A threonine sat near the end of a helix, between a run of hydrophobic side chains and an adjoining loop. It lay in the middle of our site on protein OPG091 from Monkeypox virus, facing a minibinder of 92 residues. All the structures and outcomes here were predicted by a model, and none was tested in the laboratory.

The target sequence was: MDPVNFIKTYAPRGSIIFINYAMSLTSHLNPSIEKHVGIYYGTLLSEHLVVESTYRKGVRIVPLDRFFEGYLSAKVYMLENIQVMKIAADMSLTLLGIPYGFGHDRMYCFKLVAECYKNAGIDTSSKRILGKDIFLSQNFTDDNRWIKIYDSNNLTFWQIDYLKG

The starting binder was: SYFKKYKISFKSMEKDNLILLLDYIYESAKENVENPKDLKDRLRAVQKQKDKVKKGEKIDDDDILKILKKARKYYIKRNGLSEKLYDELFGD

The two are predicted to dock like this:
Amino acid sequence: MDPVNFIKTYAPRGSIIFINYAMSLTSHLNPSIEKHVGIYYGTLLSEHLVVESTYRKGVRIVPLDRFFEGYLSAKVYMLENIQVMKIAADMSLTLLGIPYGFGHDRMYCFKLVAECYKNAGIDTSSKRILGKDIFLSQNFTDDNRWIKIYDSNNLTFWQIDYLKG
Amino acid sequence: SYFKKYKISFKSMEKDNLILLLDYIYESAKENVENPKDLKDRLRAVQKQKDKVKKGEKIDDDDILKILKKARKYYIKRNGLSEKLYDELFGD
């Protein structure tokens, strides 16, 4: 039903969570929606955890319910290969402390997910923008290896056959 | 090297995040380190840093990084992962 309870119940470790937030007060034009992604770590010492990269904190870990604070919408994707997902989740914590950014020595949110999955043997396509290879949400959501298992804008979508088994 | 490539600052990391990272490394060692002497050494090294964080003592980023590098090597070995791929991405 709500995304936190869905993820705790049904999402494998390594699922990727796309969320939209309202922009902060520092928006220079109009209120807008900020796109963001995190990787679901699973449980460590009874805490449900998400690894993310944020502008102010870089690569960090937060409780699942804090990850969802102030969200407007959410979608959850998984791969068919659960072992690949487990490896990506396990490696996500090893990236903690990397600062946010688009440079080679930085980690923005979509790159974080791409790097975790590269460590698990999954290469994510990128878009060539101004001579640079950039990861966007579409590089995951348009890739047919990624299976949408939850959509907050469609209350019946989370009932996919793969998870009903 | 991955660790040289990225500008990692564990000492400026939120303390709850650093504790969670150290908890992960502790539990990962219990799962992935097969040699009992090595396991004892790994758990002691992690616990020492966790105790420092809890007491508010000064953290040396290099000490945390060494612990993390060893955890990754044990993880790779235990799970039969490609060392070539990890060397290319994370290089020692």

That threonine was the target's Thr94, and the binder's Leu68 rested on it. The binder's first helix lay by the target loop around Ile98, its second crossed target Ile61 and Leu93, and its fourth and fifth reached target Met91 and Asn119. This design was the initial running best.

The first variant combined Tyr24Glu with Tyr86Leu, and it ranked far lower. Binder Tyr24 had rested against target Tyr41 and Leu93, and Tyr86 against target Met91 and Asn119, each also hydrogen bonding to the target's backbone. Without these rings, the model found no reliable placement for the binder.

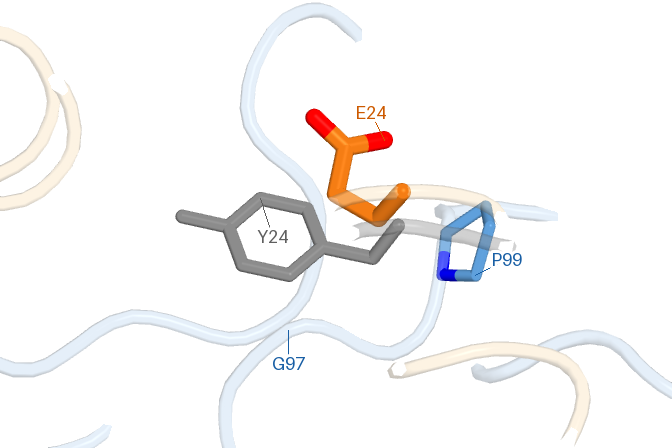
Tyr24Glu is shown by Gly97 and Pro99, with the old binder overlaid on the new pose, the old side chain gray, the new one orange and target residues blue. The close-ups each come from a single predicted structure, whose polar contacts are dashed; the discussion ignores those that don't recur across predictions.

With Lys5His and Asn17Glu, computed binding went down sharply. Binder Lys5 had only grazed target His104 and Asp105, whereas Asn17, in the second helix, had touched target Arg60 and hydrogen bonded to the backbone of Ile61. Disturbing that close fit seemed the likelier cause, though the new pose was too uncertain to check.

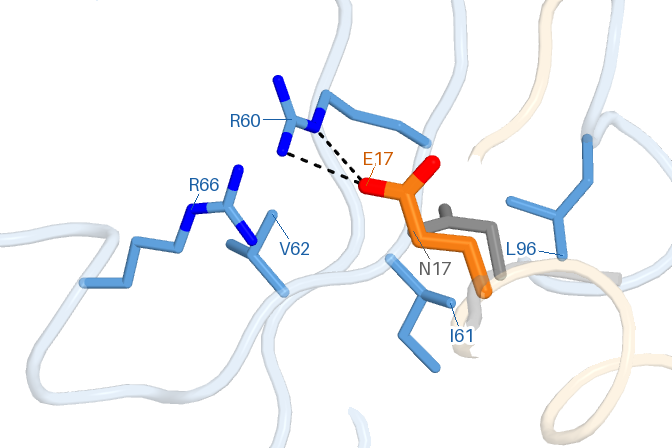
Asn17Glu is shown beside target Arg60, Ile61 and Leu96.

Tyr2Ile together with Tyr24Val was much less likely to bind, by the model. Binder Tyr2 had hydrogen bonded to the backbone of target Thr94 and leaned on Leu95 and Ile98. Neither branched replacement offered tyrosine's reach or hydroxyl, which may explain why no convincing complex emerged.

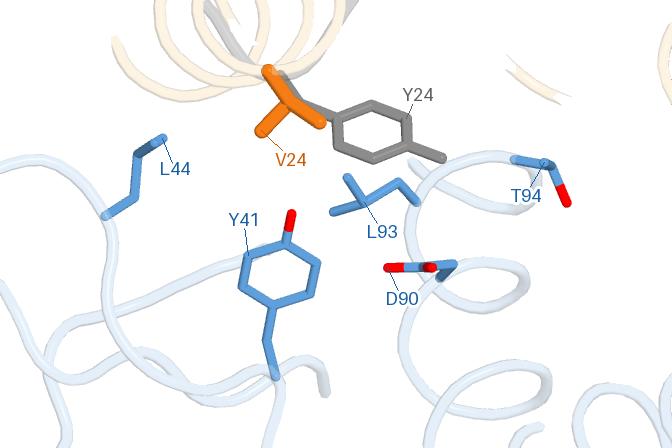
Tyr24Val is shown among target Tyr41, Asp90 and Leu93.

Next came Ile8Lys and Tyr75Leu, which ranked about level with the running best and were not kept. Binder position 75 lost its hydrogen bond to target Asp90 and its packing on Met91. Meanwhile Lys8, in a binder loop, stayed against target Ile98 and bonded to the backbone of Thr94. The pose shifted, and the gains may have offset the losses.

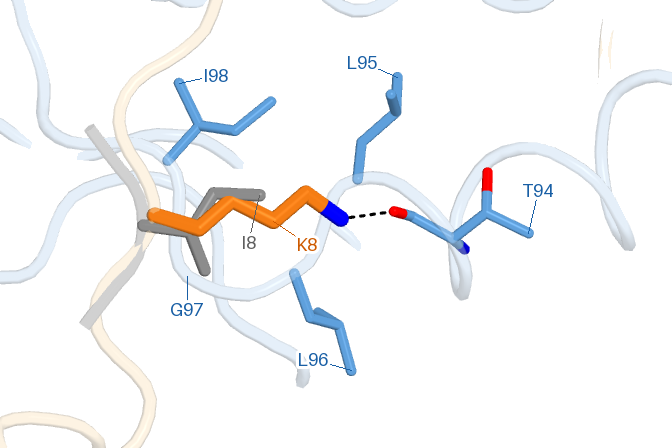
Ile8Lys is shown along the target stretch from Thr94 to Ile98.

For Asn17Ile with Tyr75Glu, the predicted effect was strongly negative. Isoleucine had no polar group to offer the backbone of target Ile61, and glutamate would have brought a like charge toward target Asp90. Either could have accounted for the lack of a dependable pose.

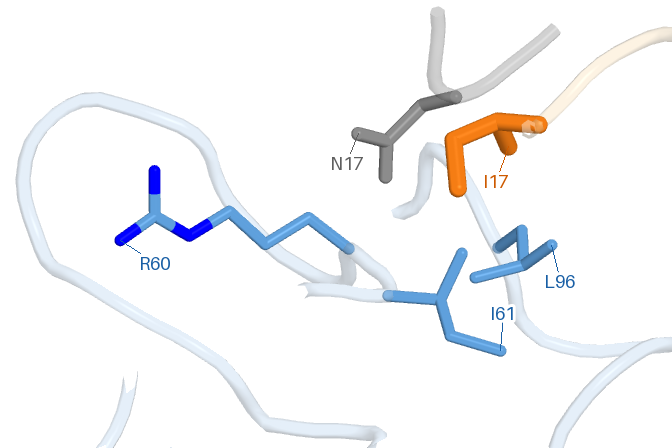
Asn17Ile is shown with target Arg60, Ile61 and Leu96.

Lys5Asn and Phe10Ile ranked far lower as well. Both original side chains had merely brushed the target, Lys5 at His104 and Asp105, and Phe10 at Leu96. Such light contacts did not explain why the model could no longer place the binder.

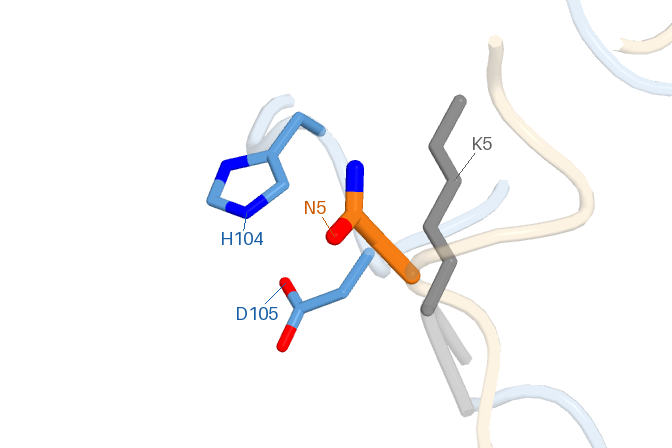
Lys5Asn is shown near target His104 and Asp105.

The variant with Leu20Val and Leu68Tyr was predicted to bind much more tightly, and it became the running best. Tyr68, in the binder's fourth helix, kept the packing on target Thr94 and added hydrogen bonds to its side chain and to the backbone of Leu93 and Thr94. The smaller Val20 held target Ile61 but let go of Leu49, while binder Tyr2 gained a hydrogen bond to target Glu115. A ring that could both pack and bond was a plausible source of the gain, but neither change was tried alone.

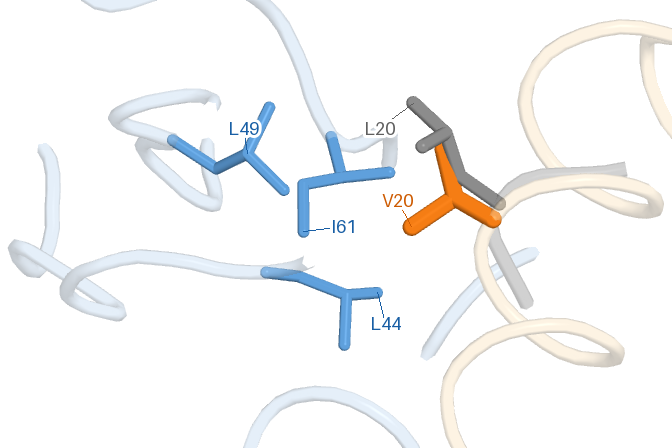
Leu20Val is shown with target Leu44, Leu49 and Ile61.

On that background, Asn17Asp and Tyr68Val sent computed binding steeply down. Valine could not supply tyrosine's hydrogen bonds around target Thr94, and aspartate lacked the amide that asparagine had presented to target Ile61. There was no trustworthy structure to separate the two.

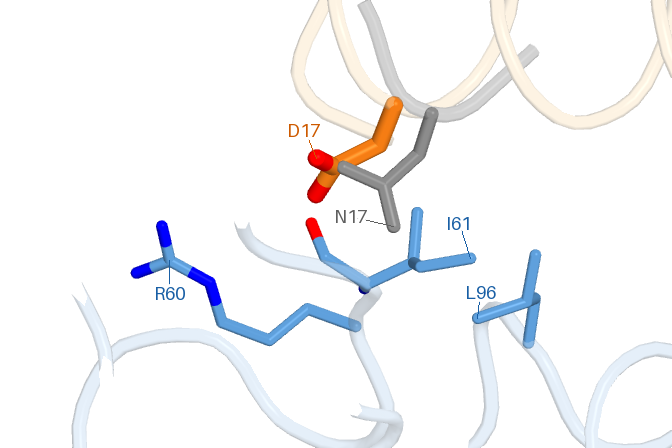
Asn17Asp is shown beside target Arg60, Ile61 and Leu96.

Asn17Asp then appeared with Val20Ile, and the pair ranked far lower. Both binder positions had touched target Ile61, so altering them together may have spoiled the fit on that strand. The pose became uncertain even with binder Tyr68 in place.

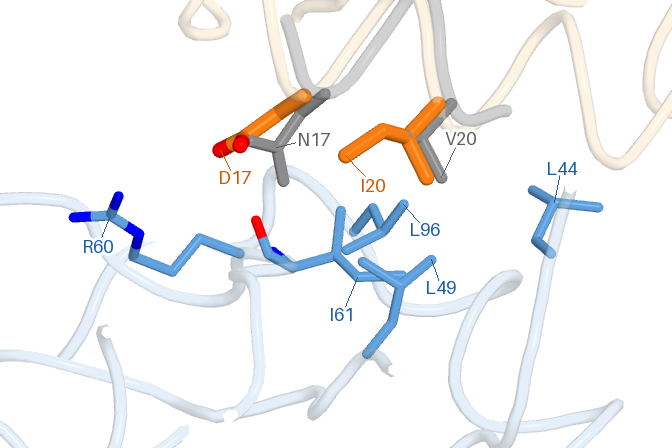
Asn17Asp and Val20Ile are shown with target Leu49, Arg60 and Ile61.

Glu14Gln with Arg72Leu left computed binding essentially unchanged, so the running best stood. The binder's loop lost its salt bridge to target Lys57. Position 72, in the fourth helix, gave up hydrogen bonds to target Thr94 and the Asp90 backbone, and simply rested on Thr94. Those polar contacts were apparently dispensable, or balanced by new contacts from the binder's first helix.

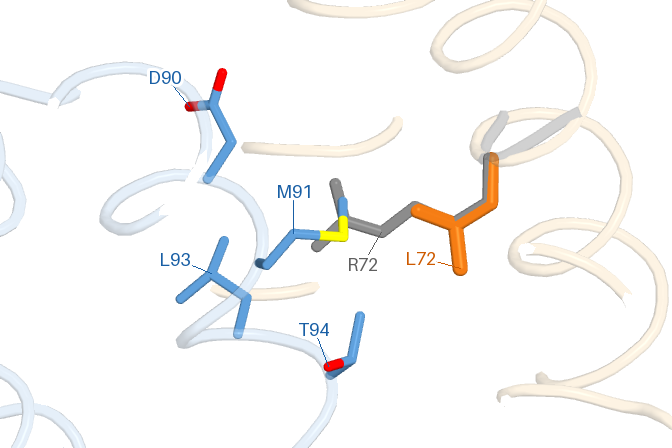
Arg72Leu is shown facing target Asp90, Met91 and Thr94.

Tyr68Phe and Arg72Phe had a slightly positive predicted effect, and both were carried forward. These positions lost their hydrogen bonds, leaving Phe68 on target Thr94 and Phe72 on target Met91, while binder Tyr24 regained target Tyr41 and binder Asn79 met target Ile87. This suggested that aromatic packing along the target helix could stand in for polar contacts.

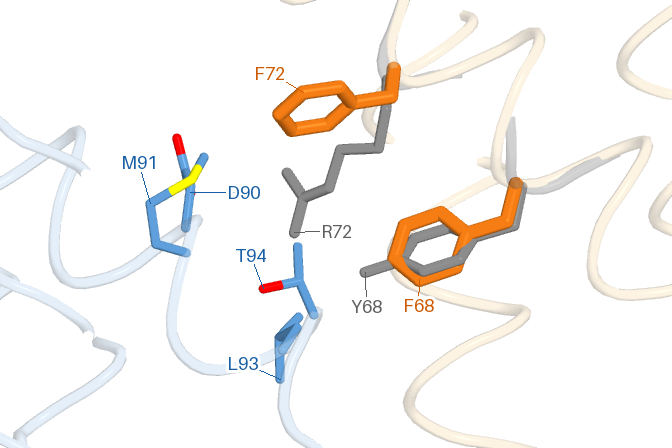
Tyr68Phe and Arg72Phe are shown against target Asp90, Met91 and Thr94.

Met13Val plus Asn79Asp made the binder far less likely to bind, by the model. Met13, in a loop, had reached target Leu96, and Asn79 had lain against target Ile87. A shorter side chain at one hydrophobic contact and a charge at the other could each have hurt, but the resulting pose was unreliable.

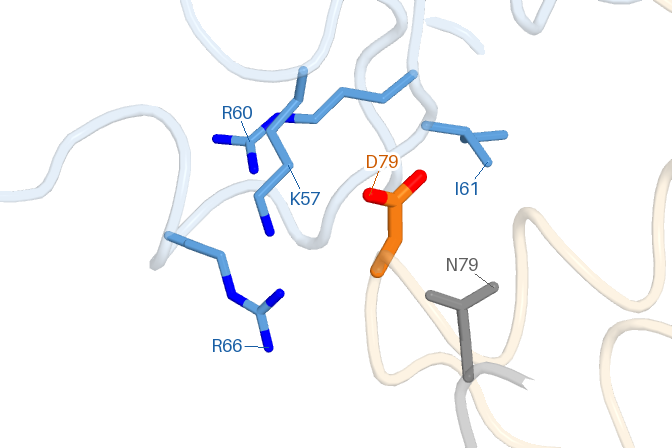
Asn79Asp is shown near target Lys57, Arg60 and Arg66, with the old binder overlaid on the new pose.

With Tyr6Phe and Tyr75Leu, the design was predicted to bind much more weakly. Binder Phe6 kept target Ile98, Asp105 and Met107 but lost Arg106. Leu75 still touched target Asp90, without the hydrogen bond or the Met91 contact, and binder Tyr2 lost its bond to target Glu115. Since Tyr75Leu had been tolerated earlier, the partner change or the background probably mattered.

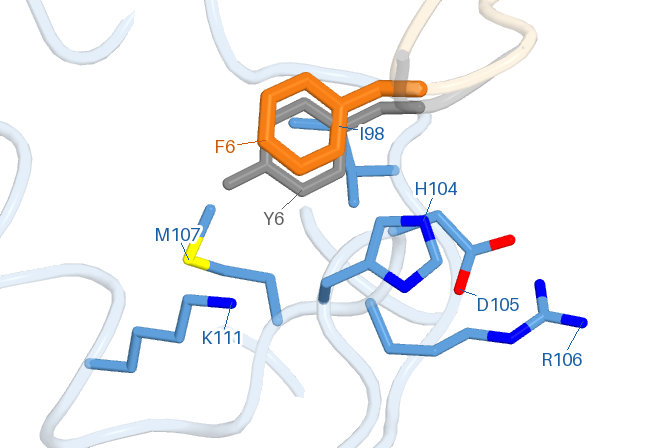
Tyr6Phe is shown with target Ile98, Asp105, Arg106 and Met107.

Leu21Ile and Tyr75Phe ranked lower. Binder Ile21 stayed on target Leu96, and Phe75 covered target Ile87, Asp90 and Met91 but could not hydrogen bond to Asp90. The missing hydroxyl was a reasonable suspect, although some packing along the binder's second helix was lost too.

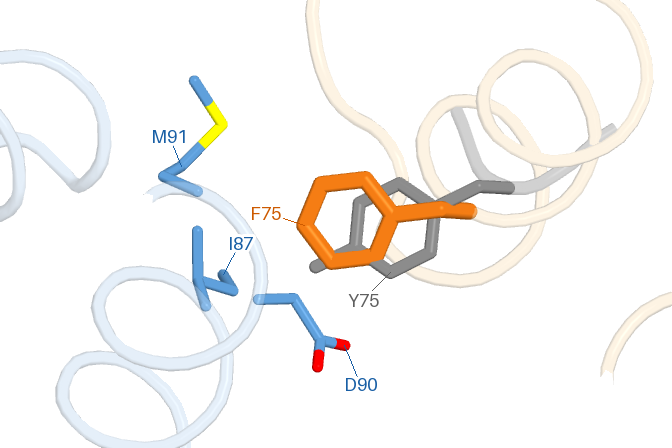
Tyr75Phe is shown against target Ile87, Asp90 and Met91.

With Phe68Tyr and Glu88Lys, computed binding went up, giving a new running best. The restored tyrosine bonded again to the backbone of target Thr94. In the binder's fifth helix, Glu88 had scarcely reached target Asn119, whereas Lys88 hydrogen bonded to it and formed a salt bridge with target Glu115. The reversed charge seemed to suit that acidic neighbour, though the credit belonged to the pair.

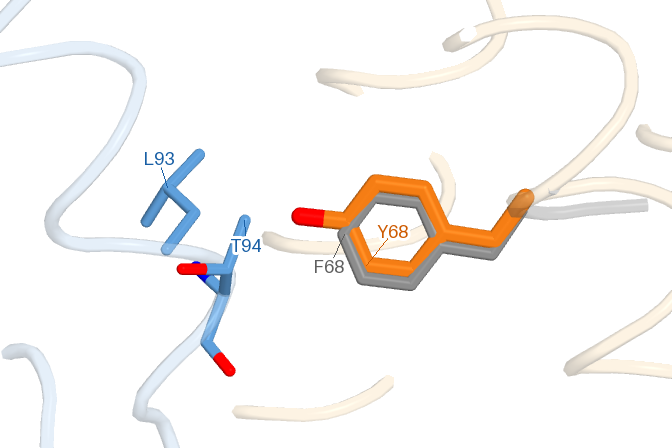
Phe68Tyr is shown beside target Leu93 and Thr94.

The predicted effect of Ile8Lys with Asn17Asp was roughly neutral, and neither was kept. Binder Asp17 traded the backbone bond at target Ile61 for a salt bridge with Arg60. Lys8 bonded to the backbone of target Thr94 and Leu96, while binder Tyr68 lost its bond there. Aspartate could therefore be accommodated at position 17, perhaps helped by Lys8 or by the changes accumulated since it was previously tried.

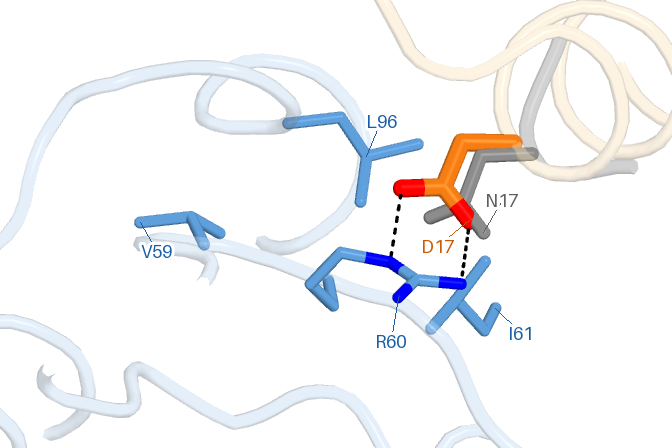
Asn17Asp is shown with target Val59, Arg60 and Ile61.

Tyr6Ile and Glu14Thr ranked far lower. Binder Ile6 retained only target Ile98, Thr14 lost the salt bridge to target Lys57, and binder Tyr2 lost its bonds to target Glu115 and Asn119. Because that salt bridge had been given up before at little net cost, the missing ring at position 6 was the likelier cause.

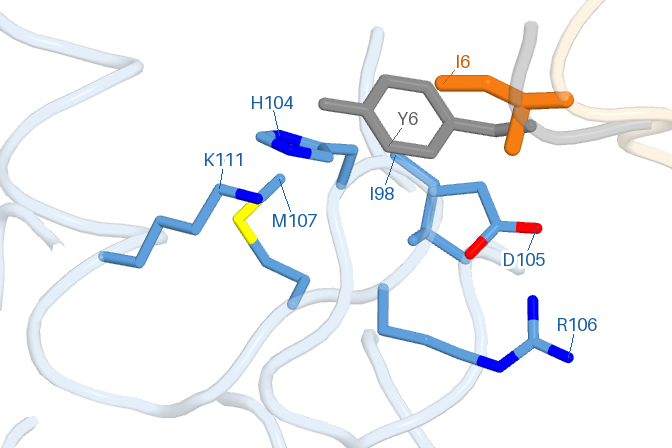
Tyr6Ile is shown with target Ile98, Asp105 and Met107.

The best design overall carried Leu20Val, Leu68Tyr, Arg72Phe and Glu88Lys. It ranked far higher than the start, and the model was confident of its interface.

Its sequence was: SYFKKYKISFKSMEKDNLIVLLDYIYESAKENVENPKDLKDRLRAVQKQKDKVKKGEKIDDDDILKIYKKAFKYYIKRNGLSEKLYDKLFGD

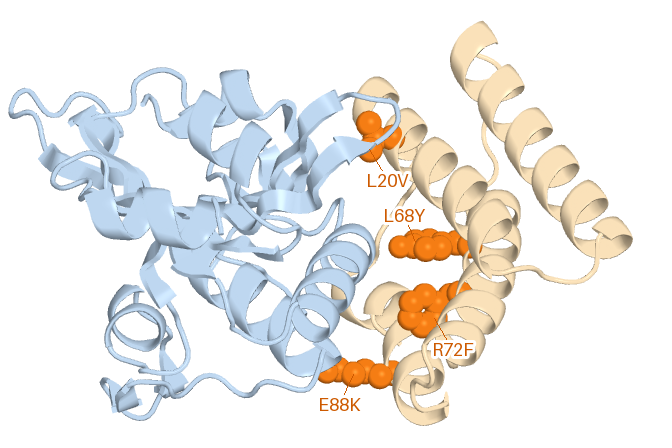
The final complex is shown with the target pale blue, the binder pale orange and the side chains that differ from the start as orange spheres.

So what did this target want? The predictions favored aromatic binder residues along its central helix: a ring at 68 on Thr94, phenylalanine at 72 on Met91, and tyrosine at 75 bonding to Asp90. Around these, they favored keeping binder Tyr2, Tyr6 and Tyr24, with asparagine at 17 and a compact valine at 20 against target Ile61, and a lysine at 88 beside target Glu115.

They generally disfavored replacing interface tyrosines with aliphatic or acidic side chains, and replacing Asn17, which was tolerated only once. Variants that altered binder Lys5 and Phe10, or Met13 and Asn79, also fared badly in the model. Since every change came with a partner, these were preferences inferred from pairs, and the strongest was for broad aromatic packing with polar groups placed where the target could answer them.